Q: The target is the DUF4176 domain-containing protein from Allobaculum stercoricanis.

Target sequence: MKDFLPLGTIVTLKGGSKRVMIVGRLQQETNNQMIYDYSAVCWPEGMIDSKQVYLFNHEDLAMIWFIGYQDQEEFEVRASLERECSKLNRQSTSL

Starting binder: SKLTPKEVVEAHKKNTIKSKELMLKSKKNYLKEQKEIMKKEGLSDEEIQERTAELNEEASKAIEESHAAFLEALRQAEEKANQ

In silico complex, binder last:
């Protein structure tokens, strides 16, 4: 079961050194039906252009530099995301 | 649905421990990966040791700062639950 990182988390991806900040979770790419665990923007530059985002999965992470803010609202949303992720994985596996 | 104040405190306790473990594991794996990259690029043993020490210090500081923030969030949640 995937344990999603909170928004605002700063990571480096495998094969690179640039830091990115997570701004979305369980994200569908606009032009296809691919669903990724995360969307992120460059750190510290942020979103300069709405089309310049990184899409990746939890297994693509190399280093976690900072874990974002977590409170009651975040815990509740995270639980919902984990349930939806489990639902999608069962559907994908059955096909 | 909505968590009770005690459940929020427990979530903070669990996440404080889990988050530090995740960050430490990621640091360990990251340093290993960076050492291999430096070896393939032909850096000397002295350069690798120096660069690894710098990366370790930076990553350790980031982890400690995040941990302190988790502990403060936990303290605030405990205070709120006791009101």
């Amino acid at each position: 079961m995937k344990d999603f990182l909170p928004l605002g988390t700063i990571v480096t991806l495998k094969g690179g050194s640039k830091r990115v900040m997570i701004v979305g979770r369980l994200q569908q790419e606009t032009n296809n039906q691919m669903i990724y665990d995360y969307s992120a923007v460059c750190w510290p530059e942020g979103m300069i252009d709405s089309k310049q985002v990184y899409l990746f999965n939890h297994e693509d992470l190399a280093m976690i530099w900072f874990i974002g803010y977590q409170d009651q609202e975040e815990f509740e949303v995270r639980a919902s995301l984990e349930r939806e992720c489990s639902k999608l994985n069962r559907q994908s596996t059955s096909l | 649905s909505k968590l009770t104040p005690k459940e929020v405190v427990e979530a903070h306790k669990k996440n404080t421990i889990k988050s530090k473990e995740l960050m430490l594991k990621s640091k360990k794996n990251y340093l290993k990966e960076q050492k291999e990259i430096m070896k393939k690029e032909g850096l000397s043993d002295e350069e690798i040791q120096e660069r690894t020490a710098e990366l370790n210090e930076e990553a350790s500081k980031a982890i400690e700062e995040s941990h302190a923030a988790f502990l403060e969030a936990l303290r605030q949640a405990e205070e709120k639950a006791n009101q």

A: All structures and outcomes here are model predictions, so experiments might show something different.

Q: In the first step, does the edit A59->D in the binder's second helix cost any predicted binding?

A: Yes, a great deal. A59 lies against the target's M63 and W65, and with aspartate the binder has no reliable placement. Burying a charge against these nonpolar side chains is probably too costly. The starting design remains the current lead.

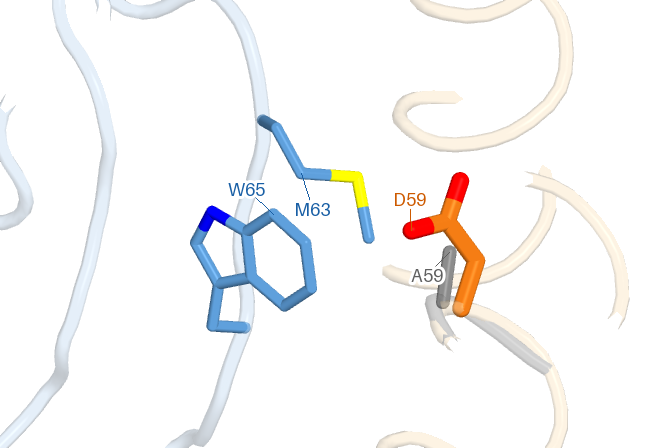
A59->D near the target's M63 and W65, with the old side chain gray, the new one orange and target residues blue. Dashes in these pictures mark polar contacts in a single prediction; the text counts only contacts that most of the models share.

Q: Should S26->N, in the first helix, make the binder stick better?

A: No, predicted binding stays about level. Serine touches the target's M63 and I64 and hydrogen-bonds to the I64 backbone. Asparagine bonds to the target's A62 backbone instead, touching A62 and I64. It looks like an even trade, and the edit is not kept.

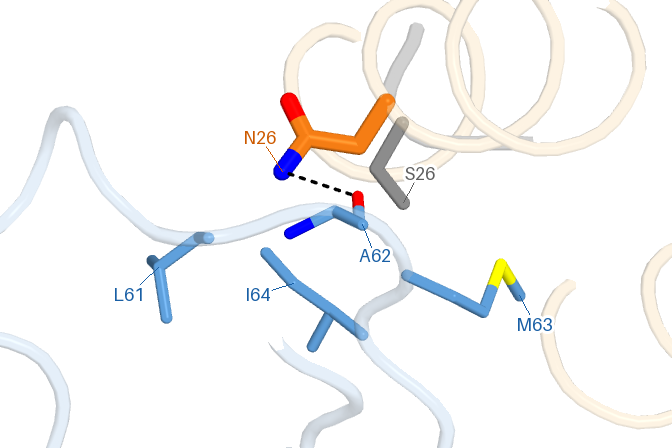
S26->N with the target's L61, A62, M63 and I64.

Q: Is V8->L with K18->H, both in the first helix, expected to keep, gain or lose binding?

A: Likely to keep it. Leucine adds the target's F75 to valine's contact with Q72, while histidine replaces lysine's salt bridge to the target's D3 with a hydrogen bond. The binder's N15 also switches its hydrogen bond from the target's R78 to Q70. Gains and losses may cancel, and neither edit is kept.

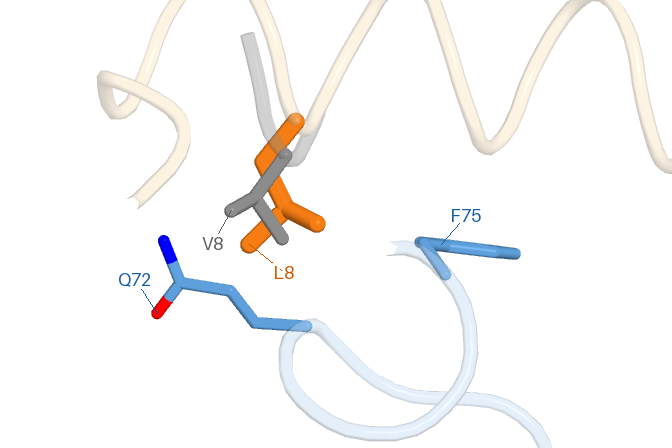
V8->L with the target's Q72 and F75.

Q: Is Y30->F, in the first helix, a predicted help, a hindrance or neither?

A: Neither, really. Both rings rest on the target's A62, M63 and W65, suggesting that the hydroxyl adds little. Tyrosine stays.

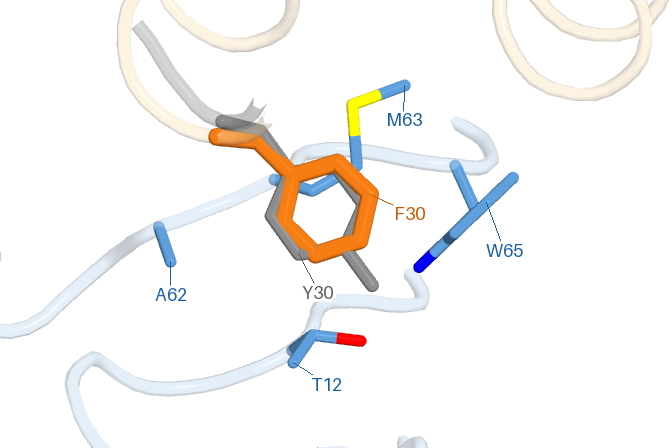
Y30->F with the target's T12, A62, M63 and W65.

Q: For M23->K, in the first helix, which way does predicted binding go?

A: Steeply downward. Methionine nestles among the target's I64, W65 and I67, whereas the lysine variant finds no dependable binding position. Lysine is similarly long and flexible, but its charged tip probably suits this greasy patch poorly. The edit is dropped.

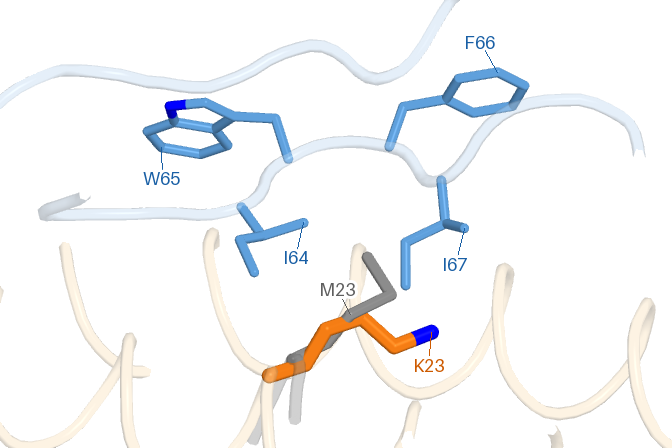
M23->K with the target's I64, W65, F66 and I67.

Q: In what direction, if any, would M23->I with E33->Q, in that same helix, move binding?

A: Far downward, by prediction. Isoleucine retains the target's I67 but loses I64 and W65, while binder position 33 only grazes the target either way. The binder's L3 also loses hold of the target's F75 and E76. A shorter, branched side chain may fill methionine's space badly, though the paired edits leave the cause uncertain. Both are dropped.

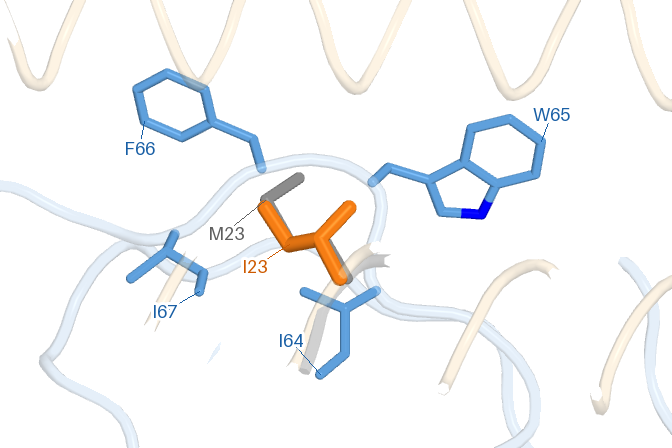
M23->I with the target's I64, W65, F66 and I67.

Q: Does S26->K cost any predicted binding?

A: No, it gains binding. Lysine gives up serine's contact with the target's M63, still touches I64, and moves the backbone hydrogen bond from I64 to L61. Asparagine also finds a backbone partner without any gain, so the advantage may lie in lysine's longer reach and charged tip. This becomes the current lead.

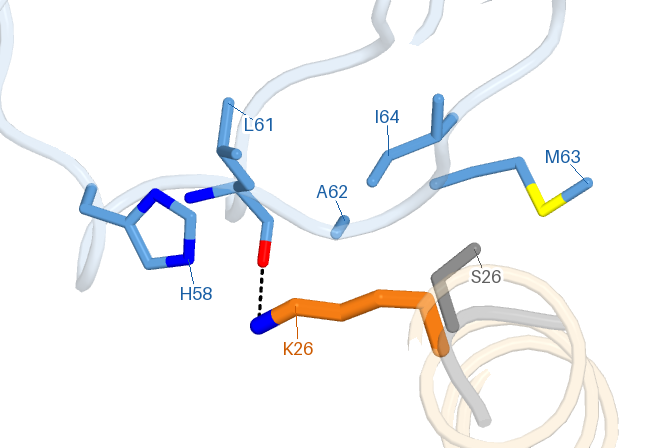
S26->K with the target's H58, L61, A62, M63 and I64.

Q: Should S19->T, in the first helix, make the binder stick better?

A: No, predicted binding stays roughly where it is. Serine just brushes the target's I67 and Q70, while threonine settles against I67. One extra methyl group seems too little to matter, and the edit is not kept.

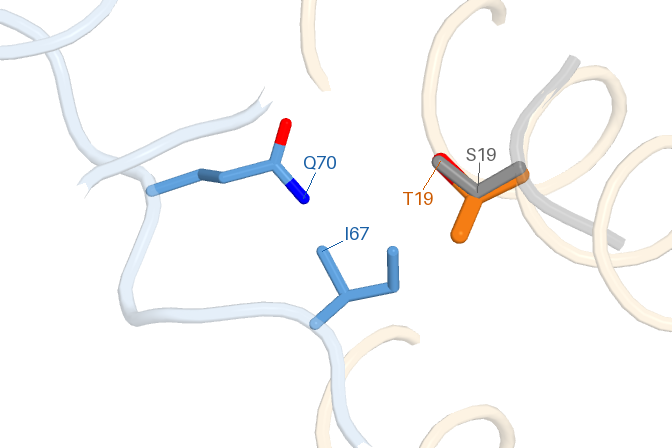
S19->T with the target's I67 and Q70.

Q: Is Y30->M expected to keep, gain or lose binding?

A: Likely to lose it. Tyrosine spans the target's A62, M63 and W65, but methionine holds only M63. A new contact from the binder's I63 to M63 does not make up the difference. Since phenylalanine is tolerated, a broad aromatic ring appears to be what counts. Tyrosine stays.

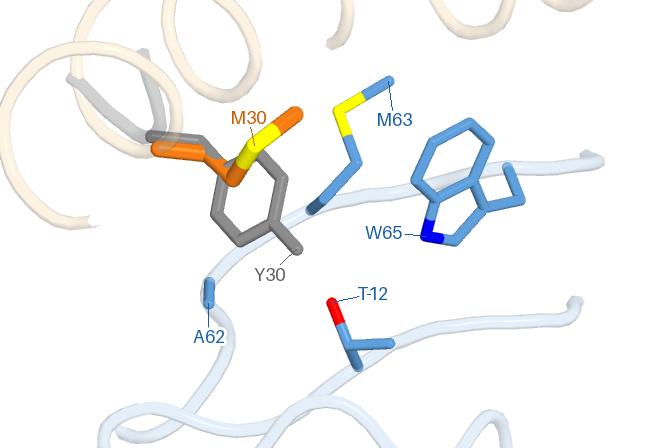
Y30->M with the target's T12, A62, M63 and W65.

Q: Is K18->E with L22->F, both in the first helix, a predicted help, a hindrance or neither?

A: A hindrance. The salt bridge to the target's D3 gives way to two negative charges close together. Phenylalanine keeps leucine's contact with the target's I64 and adds H58, but the binder's K26 loses I64. Repulsion and crowding are both plausible causes, and this step cannot separate them. Neither edit is kept.

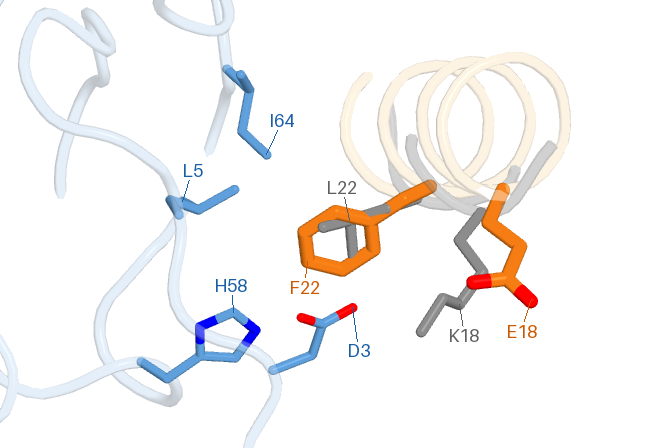
K18->E and L22->F with the target's D3, L5, H58 and I64.

Q: For A69->R, in the second helix, which way does predicted binding go?

A: Upward. Alanine makes no lasting contact, whereas arginine lies against the target's F66 and hydrogen-bonds to the I67 backbone. Its long stem and polar tip seem to suit a ring beside an accessible backbone. Although the binder's L3 loses the target's F75, the edit joins K26 in the current lead.

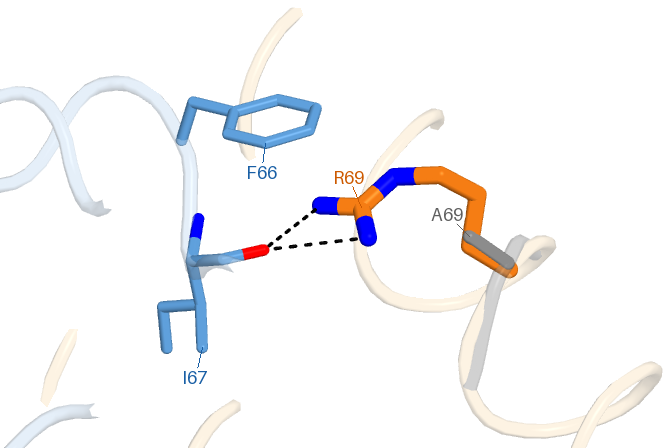
A69->R with the target's F66 and I67.

Q: In what direction, if any, would A62->Y with S66->L, both in the second helix, move binding?

A: Sharply downward, by prediction. Tyrosine touches the target's W65, as alanine does. Leucine rests on the target's F66, where serine only skims W65, F66 and I67, and the binder's R69 gains a hydrogen bond to the target's G68 backbone. These contacts do not explain the loss, though the added bulk may be hard to accommodate. Both edits are dropped.

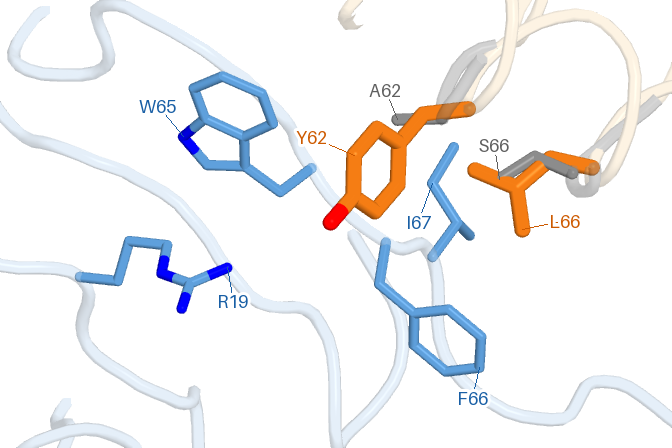
A62->Y and S66->L with the target's R19, W65, F66 and I67.

Q: Does S66->G cost any predicted binding?

A: No, binding holds. Glycine loses serine's faint contacts with the target's W65, F66 and I67, which apparently contribute little. With nothing gained, serine stays.

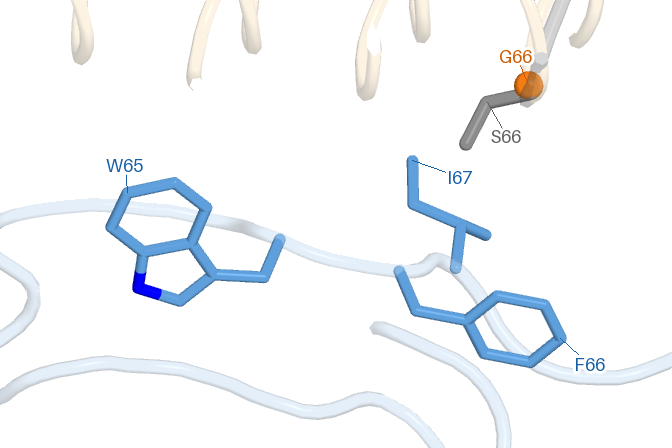
S66->G with the target's W65, F66 and I67.

Q: Should A11->L with S19->L, both in the first helix, make the binder stick better?

A: Yes, predicted binding improves. L11 offers the target's F75 a larger nonpolar surface than alanine does, and the binder's L3 and V8 now touch that ring too. L19 turns serine's glancing contact with the target's I67 into a steady one. Threonine does that without a gain, so any benefit there may need leucine's size. Neither leucine can be credited alone, and both enter the current lead.

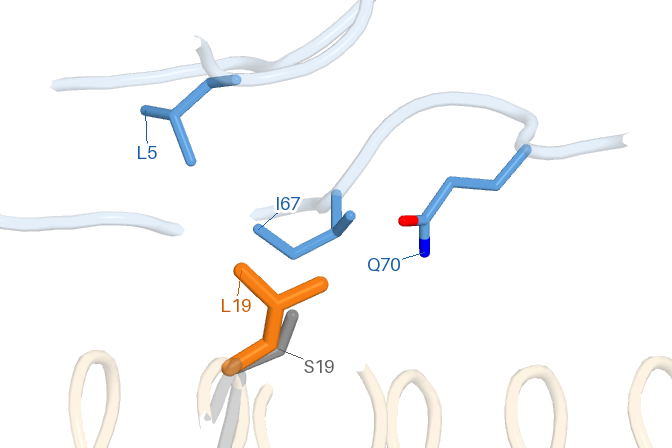
S19->L with the target's L5, I67 and Q70.

Q: Is L22->S expected to keep, gain or lose binding?

A: Likely to lose a great deal. Leucine covers the target's I64, while small, polar serine makes no stable contact. The binder shifts, and its L3 loses the target's F75 and E76, although other contacts form nearby. L22 probably helps seat the first helix, and it stays.

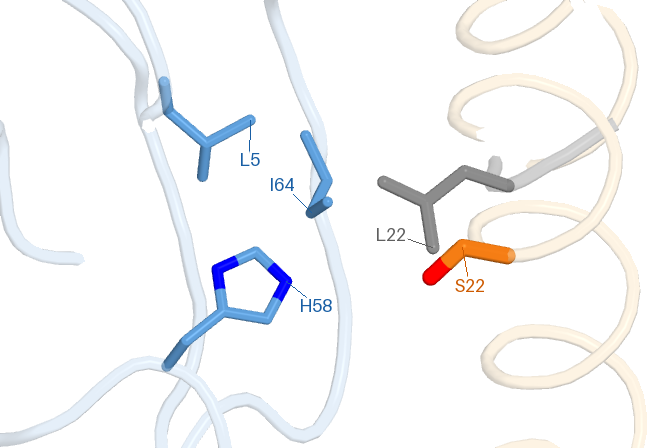
L22->S with the target's L5, H58 and I64.

Q: Is L55->M, in the second helix, a predicted help, a hindrance or neither?

A: Neither. Leucine touches the target's W65 and methionine has no consistent partner. Other binder residues also cover that ring, which may make this contact dispensable. The current lead is unchanged.

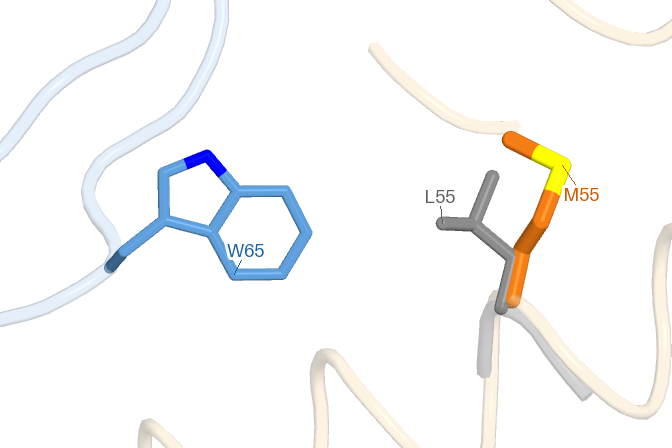
L55->M with the target's W65.

Q: For S1->P at the binder's N-terminus, with H12->Q in the first helix, which way does predicted binding go?

A: Far downward. Proline, like serine, only grazes the target's E76, and it also brushes R83. Glutamine still touches the target's F75, but the binder's V8 loses F75 and K26 loses I64, while N15 and A59 gain contacts. Histidine's ring may suit F75 better, but the contacts do not clearly explain so large a drop, and neither edit is isolated. Both are dropped.

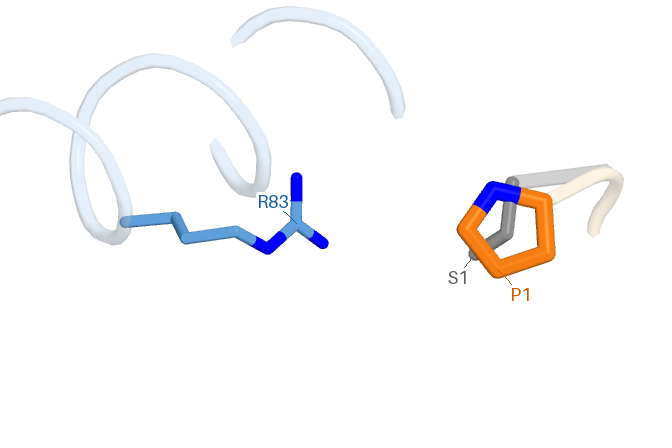
S1->P with the target's R83.

Q: Which design comes out best overall?

A: The one carrying A11->L, S19->L, S26->K and A69->R. It is predicted to bind far better than the start, with a confidently modelled interface.

Final binder: SKLTPKEVVELHKKNTIKLKELMLKKKKNYLKEQKEIMKKEGLSDEEIQERTAELNEEASKAIEESHARFLEALRQAEEKANQ

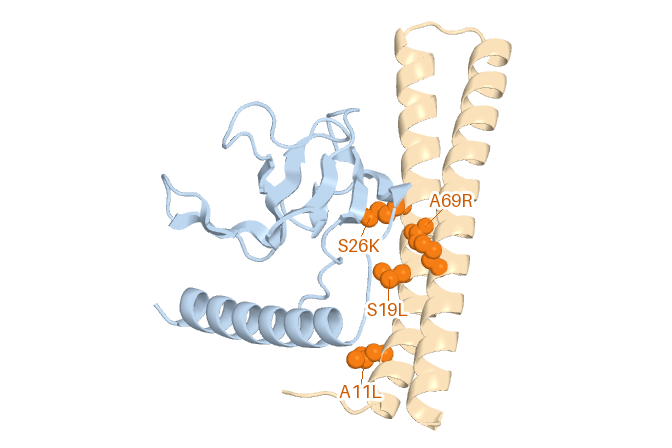
The final complex, with the target pale blue, the binder pale orange and side chains that differ from the start as orange spheres.

Q: What does this target want from a binder?

A: The predictions favor nonpolar cover over the target's stretch from A62 to I67. On the binder, that means leucine at 22 against I64, methionine at 23 against I64 and I67, an aromatic ring at 30 over M63 and W65, and alanine at 59 and 62 beside W65. A second patch centres on the target's F75, surrounded by the binder's L3, V8, L11 and H12. Leucines at binder positions 11 and 19 are favored as a pair.

Long, positively charged side chains do well where they reach the target's backbone, with the binder's K26 bonding to L61 and R69 to I67. The best design also retains salt bridges from its K18 to the target's D3 and from its E58 to the target's R19.

The predictions argue against burying charge at binder positions 23 or 59, putting a small polar residue at 22, or removing the ring at 30. With less certainty, since these edits come in pairs, they also disfavor isoleucine at 23, an acid at 18 with phenylalanine at 22, added bulk at 62 and 66, and proline at 1 with glutamine at 12.